# An antibody Fv against a Methanosarcina DUF2283 protein

An aspartate stood out in one loop of the target, a DUF2283 domain-containing protein from Methanosarcina. In the starting model, the antibody's CDR-H3 held it with both backbone and side-chain hydrogen bonds.

Target sequence: MQKGDRKQMSDFKREINLWNYDAETDILFFRDNRIKYHSSILLGDLIVELDETETPMGMELLNASVNFRISKTVLRNIKKISAEVDISKEEIKVKMKIFVISRNARIEKVSTAFGINDINLQPVQTAMVY

Starting Fv: VH: QVQLQESGPGLVKPSETLSLTCTVSGFSVSSGSWHWVRQAPGKGLEWLGVILRTGKTYYNTPFTSRLTISVDTSKNQFSLKLSSVTAADTAVYYCARSYHFAFDHWGQGTLVTVSS VL: EIVLTQSPDFQSVTPKEKVTITCRASQSVGLYLHWYQQKPDQSPKLLIKHASTLESGIPSRFSGSGSGTDFTLTINSLEAEDAATYYCQQFQGRQWTFGQGTKLEIK

Folding the sequences together gives this model.
Amino acid sequence: MQKGDRKQMSDFKREINLWNYDAETDILFFRDNRIKYHSSILLGDLIVELDETETPMGMELLNASVNFRISKTVLRNIKKISAEVDISKEEIKVKMKIFVISRNARIEKVSTAFGINDINLQPVQTAMVY
Amino acid sequence: QVQLQESGPGLVKPSETLSLTCTVSGFSVSSGSWHWVRQAPGKGLEWLGVILRTGKTYYNTPFTSRLTISVDTSKNQFSLKLSSVTAADTAVYYCARSYHFAFDHWGQGTLVTVSS
Amino acid sequence: EIVLTQSPDFQSVTPKEKVTITCRASQSVGLYLHWYQQKPDQSPKLLIKHASTLESGIPSRFSGSGSGTDFTLTINSLEAEDAATYYCQQFQGRQWTFGQGTKLEIK
Repeated sequence: MQKGDRKQMSDFKREINLWNYDAETDILFFRDNRIKYHSSILLGDLIVELDETETPMGMELLNASVNFRISKTVLRNIKKISAEVDISKEEIKVKMKIFVISRNARIEKVSTAFGINDINLQPVQTAMVY
Repeated sequence: QVQLQESGPGLVKPSETLSLTCTVSGFSVSSGSWHWVRQAPGKGLEWLGVILRTGKTYYNTPFTSRLTISVDTSKNQFSLKLSSVTAADTAVYYCARSYHFAFDHWGQGTLVTVSS
Repeated sequence: EIVLTQSPDFQSVTPKEKVTITCRASQSVGLYLHWYQQKPDQSPKLLIKHASTLESGIPSRFSGSGSGTDFTLTINSLEAEDAATYYCQQFQGRQWTFGQGTKLEIK
């Protein structure tokens, strides 16, 4: 059993303060703009933004209307955004979730991505919430 | 500075096991993600599988029952075993490293012929 | 399973011309699209990673573009040494796959 007081995967919860959807490019983006951007991990249509310690601090989703199967108009009016980034020694797993209200119904949409950790990122689990 | 070199028998009999080794220099084999890729004569490139620094492997679907990739950290090498070979397995075999999902370093390749 | 289809399979080209090679993925691969050059009897060489990022040491006459399903490799002002076979390669779903290749010959 790995003890919590031994080196465990770092866990972060970040309150994201900026998001934008650009309908012309169909890119959904969110980040904590108080943290300096350093680098990105490209995971298909999901791009994870990292700070200098290689900890997730933002995310972009390319082809957002296609990936979520909703209109661009609905994407302009997102009510909640969250993401989970799970970096282990072996793999990088990412989930982005949005909540929208359409016709008085709450709609949840999820996009996921996977990569191998062939860039030797330090293990971390990060939850990002707007 | 990273260099990869394949070695092993150039001729293997049908139904036997093809065994190759890739020697890594200028980089620790325990710190990389290591692939085998092959190319049948006159044909395109075919990815076979990867071994991660943790020992975890992923294999291309047609090879999951026949392919084993392993690492020998004491020799700074990784290797390929492909069982039950046929003439269709005749190819140049490359070892390669990936970084951020692209193959940034390749060995020279070694031709393996499967023939009676 | 994701299939990469290159066009053309073969092209006879004149030096100084602009050459365009395409790669189409059967499903979106986002920016997970890389280009390789393979000269006769040589191992492949990485040219472009993540659709458009030129690898260090590669001449600037090479460029890449695209995202999702449709990708292009462009050689601006072809040189004789560019005669080779070019492959696109994707990564998704724990699978690396290559396109079938595009052979360029000088003529």

Every structure and outcome here was a prediction, with no affinity measurement behind it. Numbering is sequential along each chain. Binder residues are marked VH or VL, and unmarked residues, such as that aspartate, Asp118, belong to the target. Each design was built on the best one so far, called the parent.

## CDR-H1, CDR-H3 and the Asp118 loop

Design 1 carried VH Ser31→Thr + VH Tyr99→Gln. The serine's backbone had hydrogen-bonded to Asn120, and the tyrosine had rested on Ile119. Predicted affinity fell sharply. No reliable complex emerged, so neither mutation could be singled out.

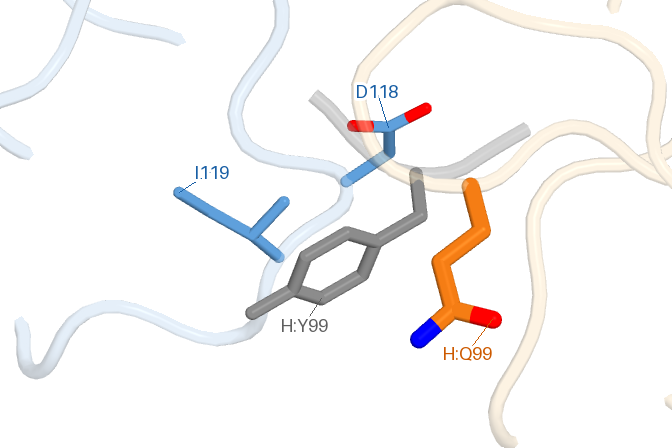
VH Tyr99→Gln beside Asp118 and Ile119, with the old side chain gray, the new one orange and target residues blue. Each close-up shows one of several predicted models, with close polar atoms joined by dashes; the text follows the consensus of the predictions, so the two can differ.

Design 2, VH Tyr99→Pro + VH Phe101→Gly, replaced the same tyrosine and a phenylalanine that lay against Leu43, Gly115 and Ile116, its backbone bonded to Asp118. Again predicted affinity fell steeply, and the binding mode was uncertain. Proline and glycine may have distorted the loop, besides removing its rings.

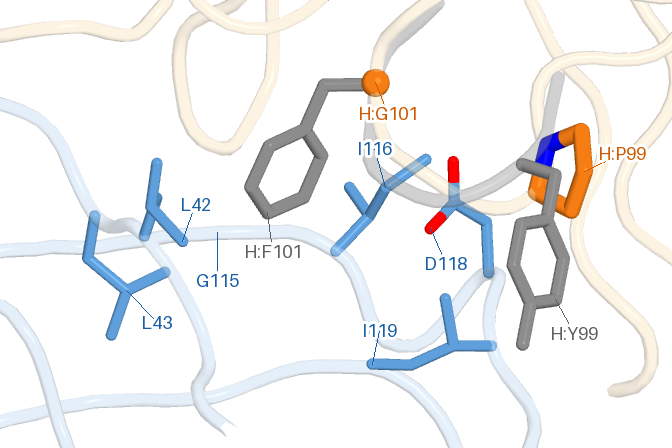
VH Tyr99→Pro + VH Phe101→Gly, overlaid on the parent's pose near Leu43, Ile116, Asp118 and Ile119.

Design 3, VH Gly32→Ser + VH Phe101→Gln, changed that phenylalanine along with a glycine that had no stable contact. Predicted affinity rose, and both mutations were kept. The serine grazed Asp118, while the glutamine retained the backbone bond to Asp118 and added a hydrogen bond to the Ile116 backbone. An amide probably suited this exposed main chain, though the two contributions were not separated.

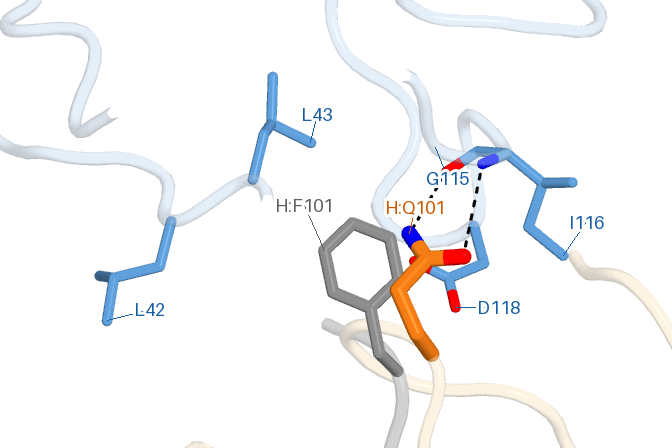
VH Phe101→Gln among Leu43, Gly115, Ile116 and Asp118.

## CDR-L1 and Gly44

In design 4, VL Tyr32→Glu replaced a ring that covered Leu43 and Gly44 and hydrogen-bonded to the backbones of Gly44 and Phe114. The result was a rise in predicted affinity, making this the parent. Glutamate kept only the Gly44 interactions, so the contacts did not explain the gain.

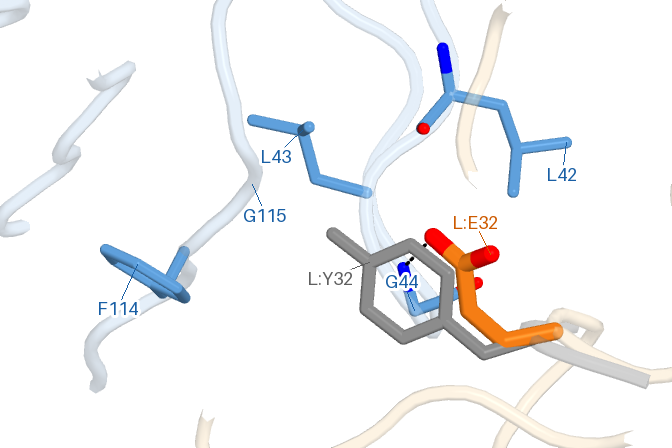
VL Tyr32→Glu near Leu43, Gly44 and Phe114.

## Around Ile116 and Asp118

Design 5 combined VH Ser33→Lys + VH Tyr99→Val. The serine had brushed Ile116 and Asp118; the tyrosine had contacted Ile119 and, through its backbone, Asp118. Predicted affinity fell. Lysine formed a salt bridge with Asp118, but VH Ser98 lost its hydrogen bond there and packing on Ile119 disappeared, apparently a poor exchange.

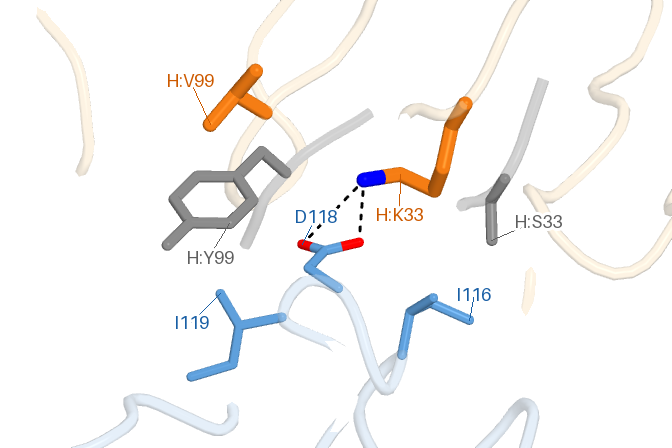
VH Ser33→Lys + VH Tyr99→Val beside Ile116, Asp118 and Ile119.

Design 6, VH Gln101→His + VL Glu32→Tyr, altered side chains bonded to the Ile116 and Gly44 backbones, respectively. Predicted affinity fell below the parent's, although both rings preserved those bonds and added packing. Undoing design 4 probably accounted for some of the loss, leaving histidine's effect unresolved.

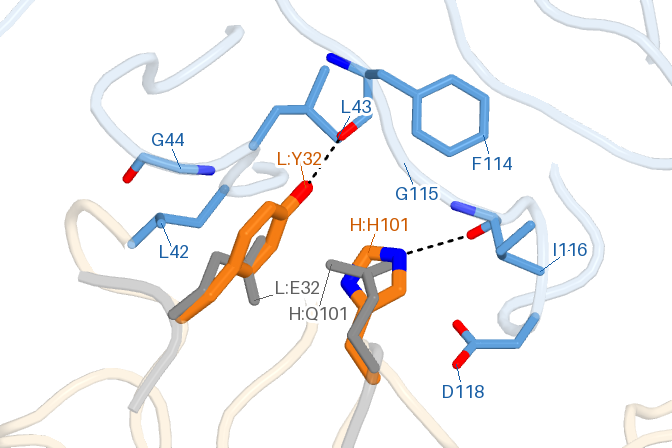
VH Gln101→His + VL Glu32→Tyr with Gly44, Phe114, Ile116 and Asp118.

VH Leu52→Phe, design 7, enlarged a residue that leaned on Glu90. Predicted affinity fell. The ring also reached Ile116, but VH Tyr58 lost its hydrogen bond to Glu91, suggesting that the extra bulk disturbed a neighbour.

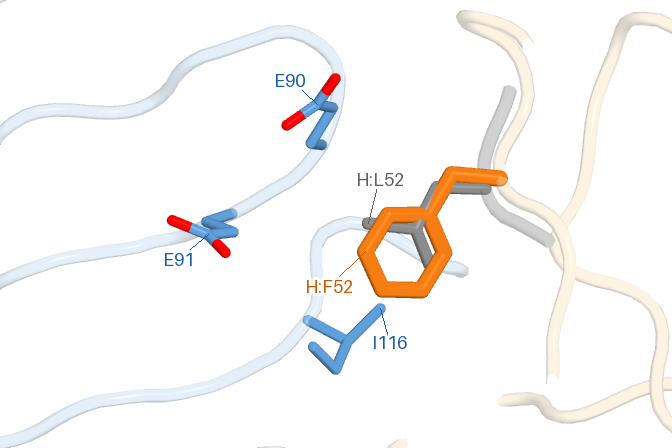
VH Leu52→Phe near Glu90, Glu91 and Ile116.

Design 8 was VH His100→Tyr + VL Phe91→Val. The histidine had touched Ile119 and made a backbone bond to Asp118; the phenylalanine had lain against Phe114 and Gly115. Predicted affinity held about level, and the parent stayed. Tyrosine reproduced the histidine's contacts, whereas valine lost touch with the target. New packing elsewhere, including VH Tyr58 on Phe114, may have compensated.

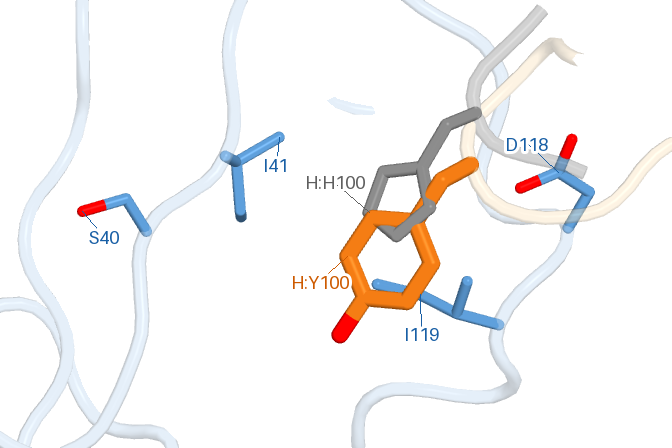
VH His100→Tyr beside Ile41, Asp118 and Ile119.

Design 9, VH Ser33→Arg + VH His100→Lys, replaced the serine near Asp118 and the histidine over Ile119. A large fall in predicted affinity followed. As in design 5, a salt bridge to Asp118 appeared while the VH Ser98 hydrogen bond and VH position 100's packing on Ile119 vanished. A long cation may have disrupted the arrangement around the aspartate.

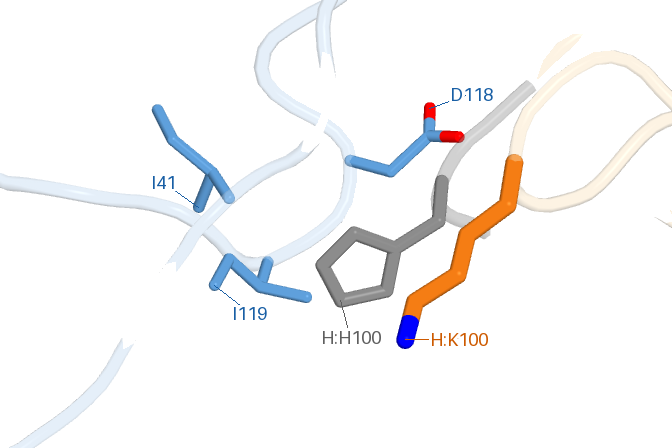
VH His100→Lys with Ile41, Asp118 and Ile119.

## CDR-H2 at Glu90 and Glu91, and the neighbouring loops

Design 10, VH Ser32→Gly + VH Leu52→Phe, changed the serine grazing Asp118 and the leucine against Glu90. Predicted affinity fell. Glycine made no stable contact, phenylalanine again reached Ile116, and VH Arg53 lost its bond to the Lys89 backbone. Given design 7, the ring was probably at least partly responsible.

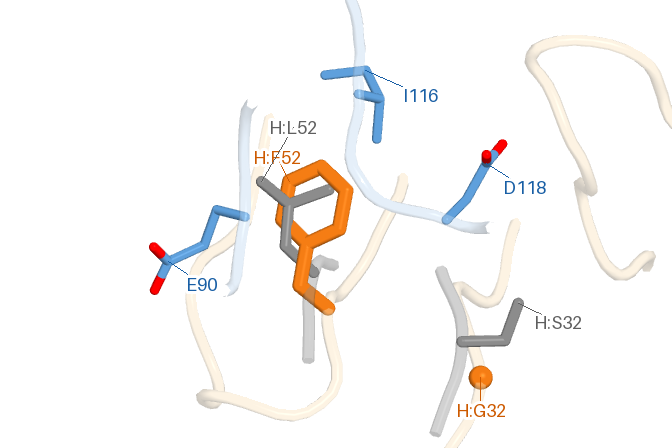
VH Ser32→Gly + VH Leu52→Phe near Glu90, Ile116 and Asp118.

Design 11 introduced VH Ser33→Ala + VH Thr54→Lys. The serine had lightly touched Ile116 and Asp118, and the threonine had hydrogen-bonded to Glu90. Predicted affinity rose, and the pair was carried forward. Alanine kept those light contacts, while lysine lay along Lys89 and Glu90, bonding to the latter through its backbone. VH Ser32 gained a hydrogen bond to the Asp118 backbone. Lysine formed no salt bridge, so better seating of the loops was a plausible cause.

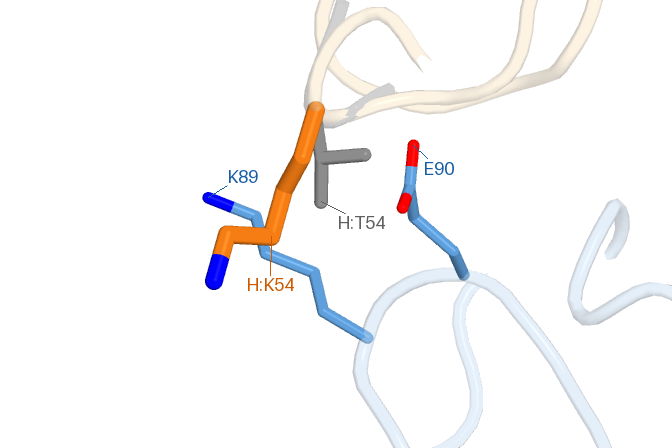
VH Thr54→Lys alongside Lys89 and Glu90.

In design 12, VH Tyr58→Trp + VH Ser98→Asp removed hydroxyls bonded to Glu91 and Asp118, respectively. Predicted affinity fell far. Tryptophan met Glu91 and Ile116 without a hydrogen bond, and the new aspartate sat close to Asp118. Charge repulsion likely compounded the lost bonds.

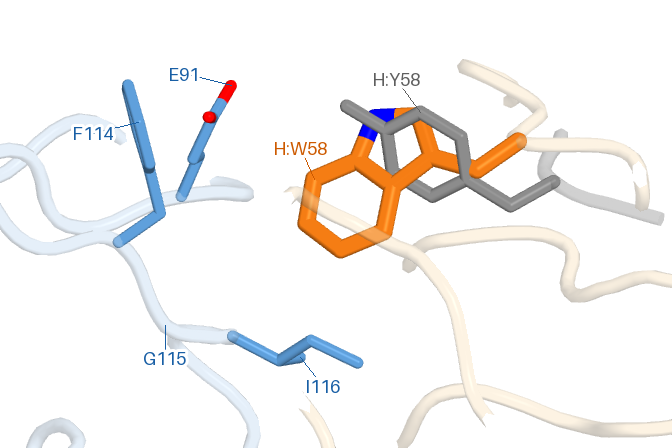
VH Tyr58→Trp among Glu91, Phe114 and Ile116.

Design 13, VH Lys56→Gln + VH Ser98→Leu, replaced a lysine salt-bridged to Glu91 and the same Asp118-bonded serine. Here too, predicted affinity fell heavily. Glutamine only skimmed Glu90, and leucine pressed against Ile116 and Asp118. Both losing the salt bridge and covering a carboxylate with hydrocarbon could have been costly.

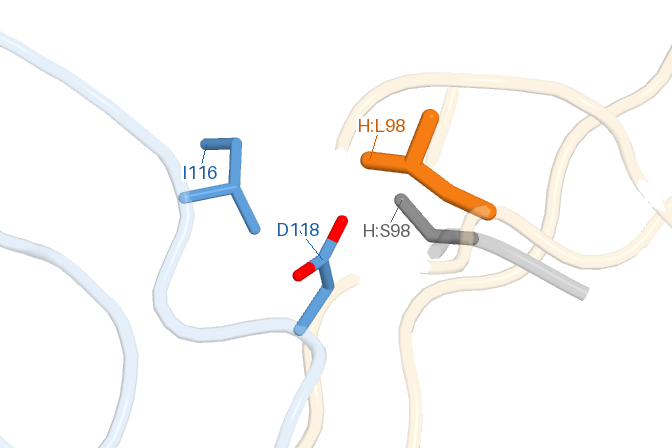
VH Ser98→Leu beside Ile116 and Asp118.

## The stretch from Phe114 to Asp118

Design 14 was VH Ser32→His + VH Gln101→Gly. In this parent, the serine hydrogen-bonded to the Asp118 backbone, and the glutamine bridged the backbones of Leu42 and Ile116. Predicted affinity fell. Histidine scarcely reached Asp118 and glycine kept only its backbone bond to it, so the missing side-chain bonds were the likely cause.

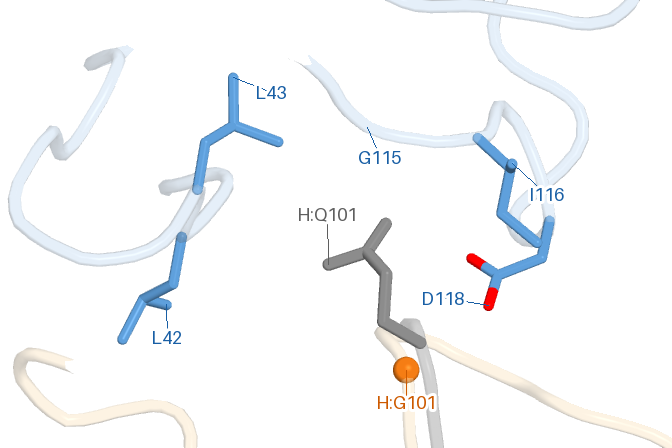
VH Gln101→Gly near Leu42, Ile116 and Asp118.

Design 15, VH Gln101→Asn, shortened that bridging side chain by one methylene. Predicted affinity fell. The backbone bond to Asp118 survived, but the bonds to Leu42 and Ile116 did not, suggesting that the amide needed glutamine's reach.

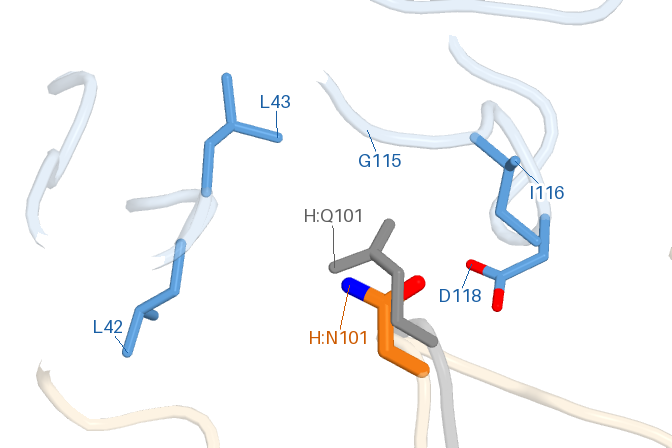
VH Gln101→Asn with Leu42, Ile116 and Asp118.

In design 16, VL Arg94→Phe replaced an arginine that rested on Phe114, near the like charge of Lys93. Predicted affinity was essentially unchanged, and the mutation was not kept. The ring contacted Glu91, Phe114, Gly115 and Ile116, but VL Phe91 lost its contact with Phe114, perhaps cancelling any benefit.

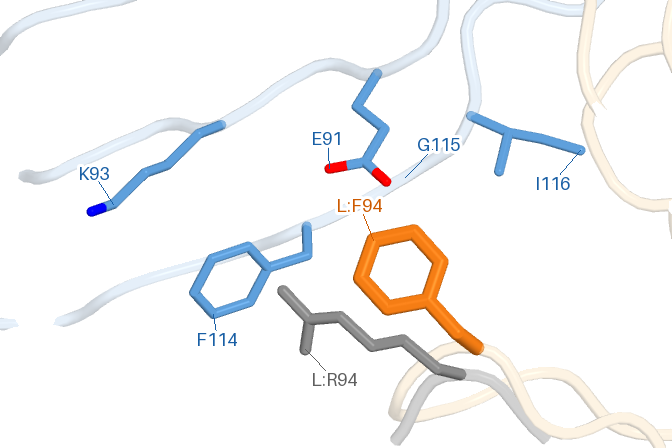
VL Arg94→Phe among Glu91, Lys93, Phe114 and Ile116.

Design 17, VH Ala33→Asp, changed the alanine that lightly touched Ile116 and Asp118. Predicted affinity fell sharply. The complex could not be placed with confidence, though repulsion from Asp118 was a reasonable explanation.

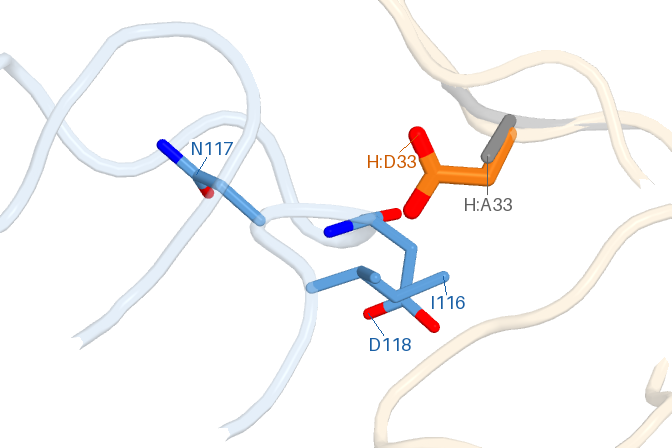
VH Ala33→Asp, overlaid on the parent's pose beside Ile116, Asn117 and Asp118.

## The whole interface

Design 11 was the best overall, with a confidently modelled interface and predicted affinity far above the start. It carried VH Gly32→Ser + VH Ser33→Ala + VH Thr54→Lys + VH Phe101→Gln + VL Tyr32→Glu.

Final Fv: VH: QVQLQESGPGLVKPSETLSLTCTVSGFSVSSSAWHWVRQAPGKGLEWLGVILRKGKTYYNTPFTSRLTISVDTSKNQFSLKLSSVTAADTAVYYCARSYHQAFDHWGQGTLVTVSS VL: EIVLTQSPDFQSVTPKEKVTITCRASQSVGLELHWYQQKPDQSPKLLIKHASTLESGIPSRFSGSGSGTDFTLTINSLEAEDAATYYCQQFQGRQWTFGQGTKLEIK

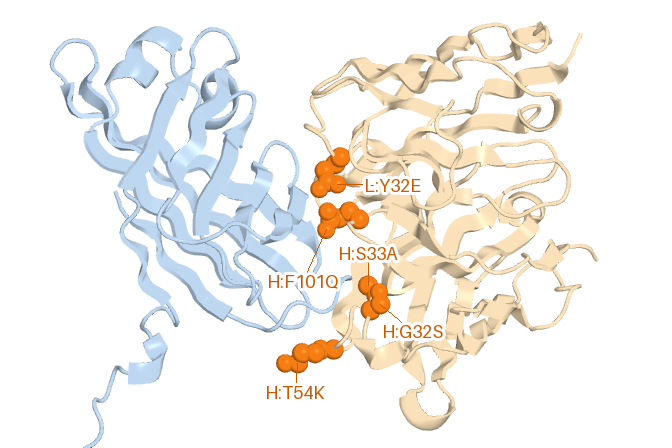
The final complex, with the target pale blue, the binder pale orange and side chains that differ from the start as orange spheres.

The predictions favored holding Asp118 with neutral hydrogen bonds, from VH Ser98 and the backbone of VH positions 99 to 101, with VH Ser32 and a small, uncharged VH residue 33 alongside. They also favored rings at VH 99 and 100 over Ile119, and glutamine at VH 101 to reach the Leu42 and Ile116 backbones. At Glu90 and Glu91, the preferred set was VH Leu52, VH Lys54, VH Lys56 and VH Tyr58, although only the leucine was tested alone. Glutamate outperformed tyrosine at VL 32, beside Gly44, while VL 91 and 94 appeared more tolerant.

The predictions argued against charged residues at VH 33, acidic or greasy ones at VH 98, a ring at VH 52 and a shorter side chain at VH 101. Extra packing or a new salt bridge was generally not worth disturbing the hydrogen bonds already in place.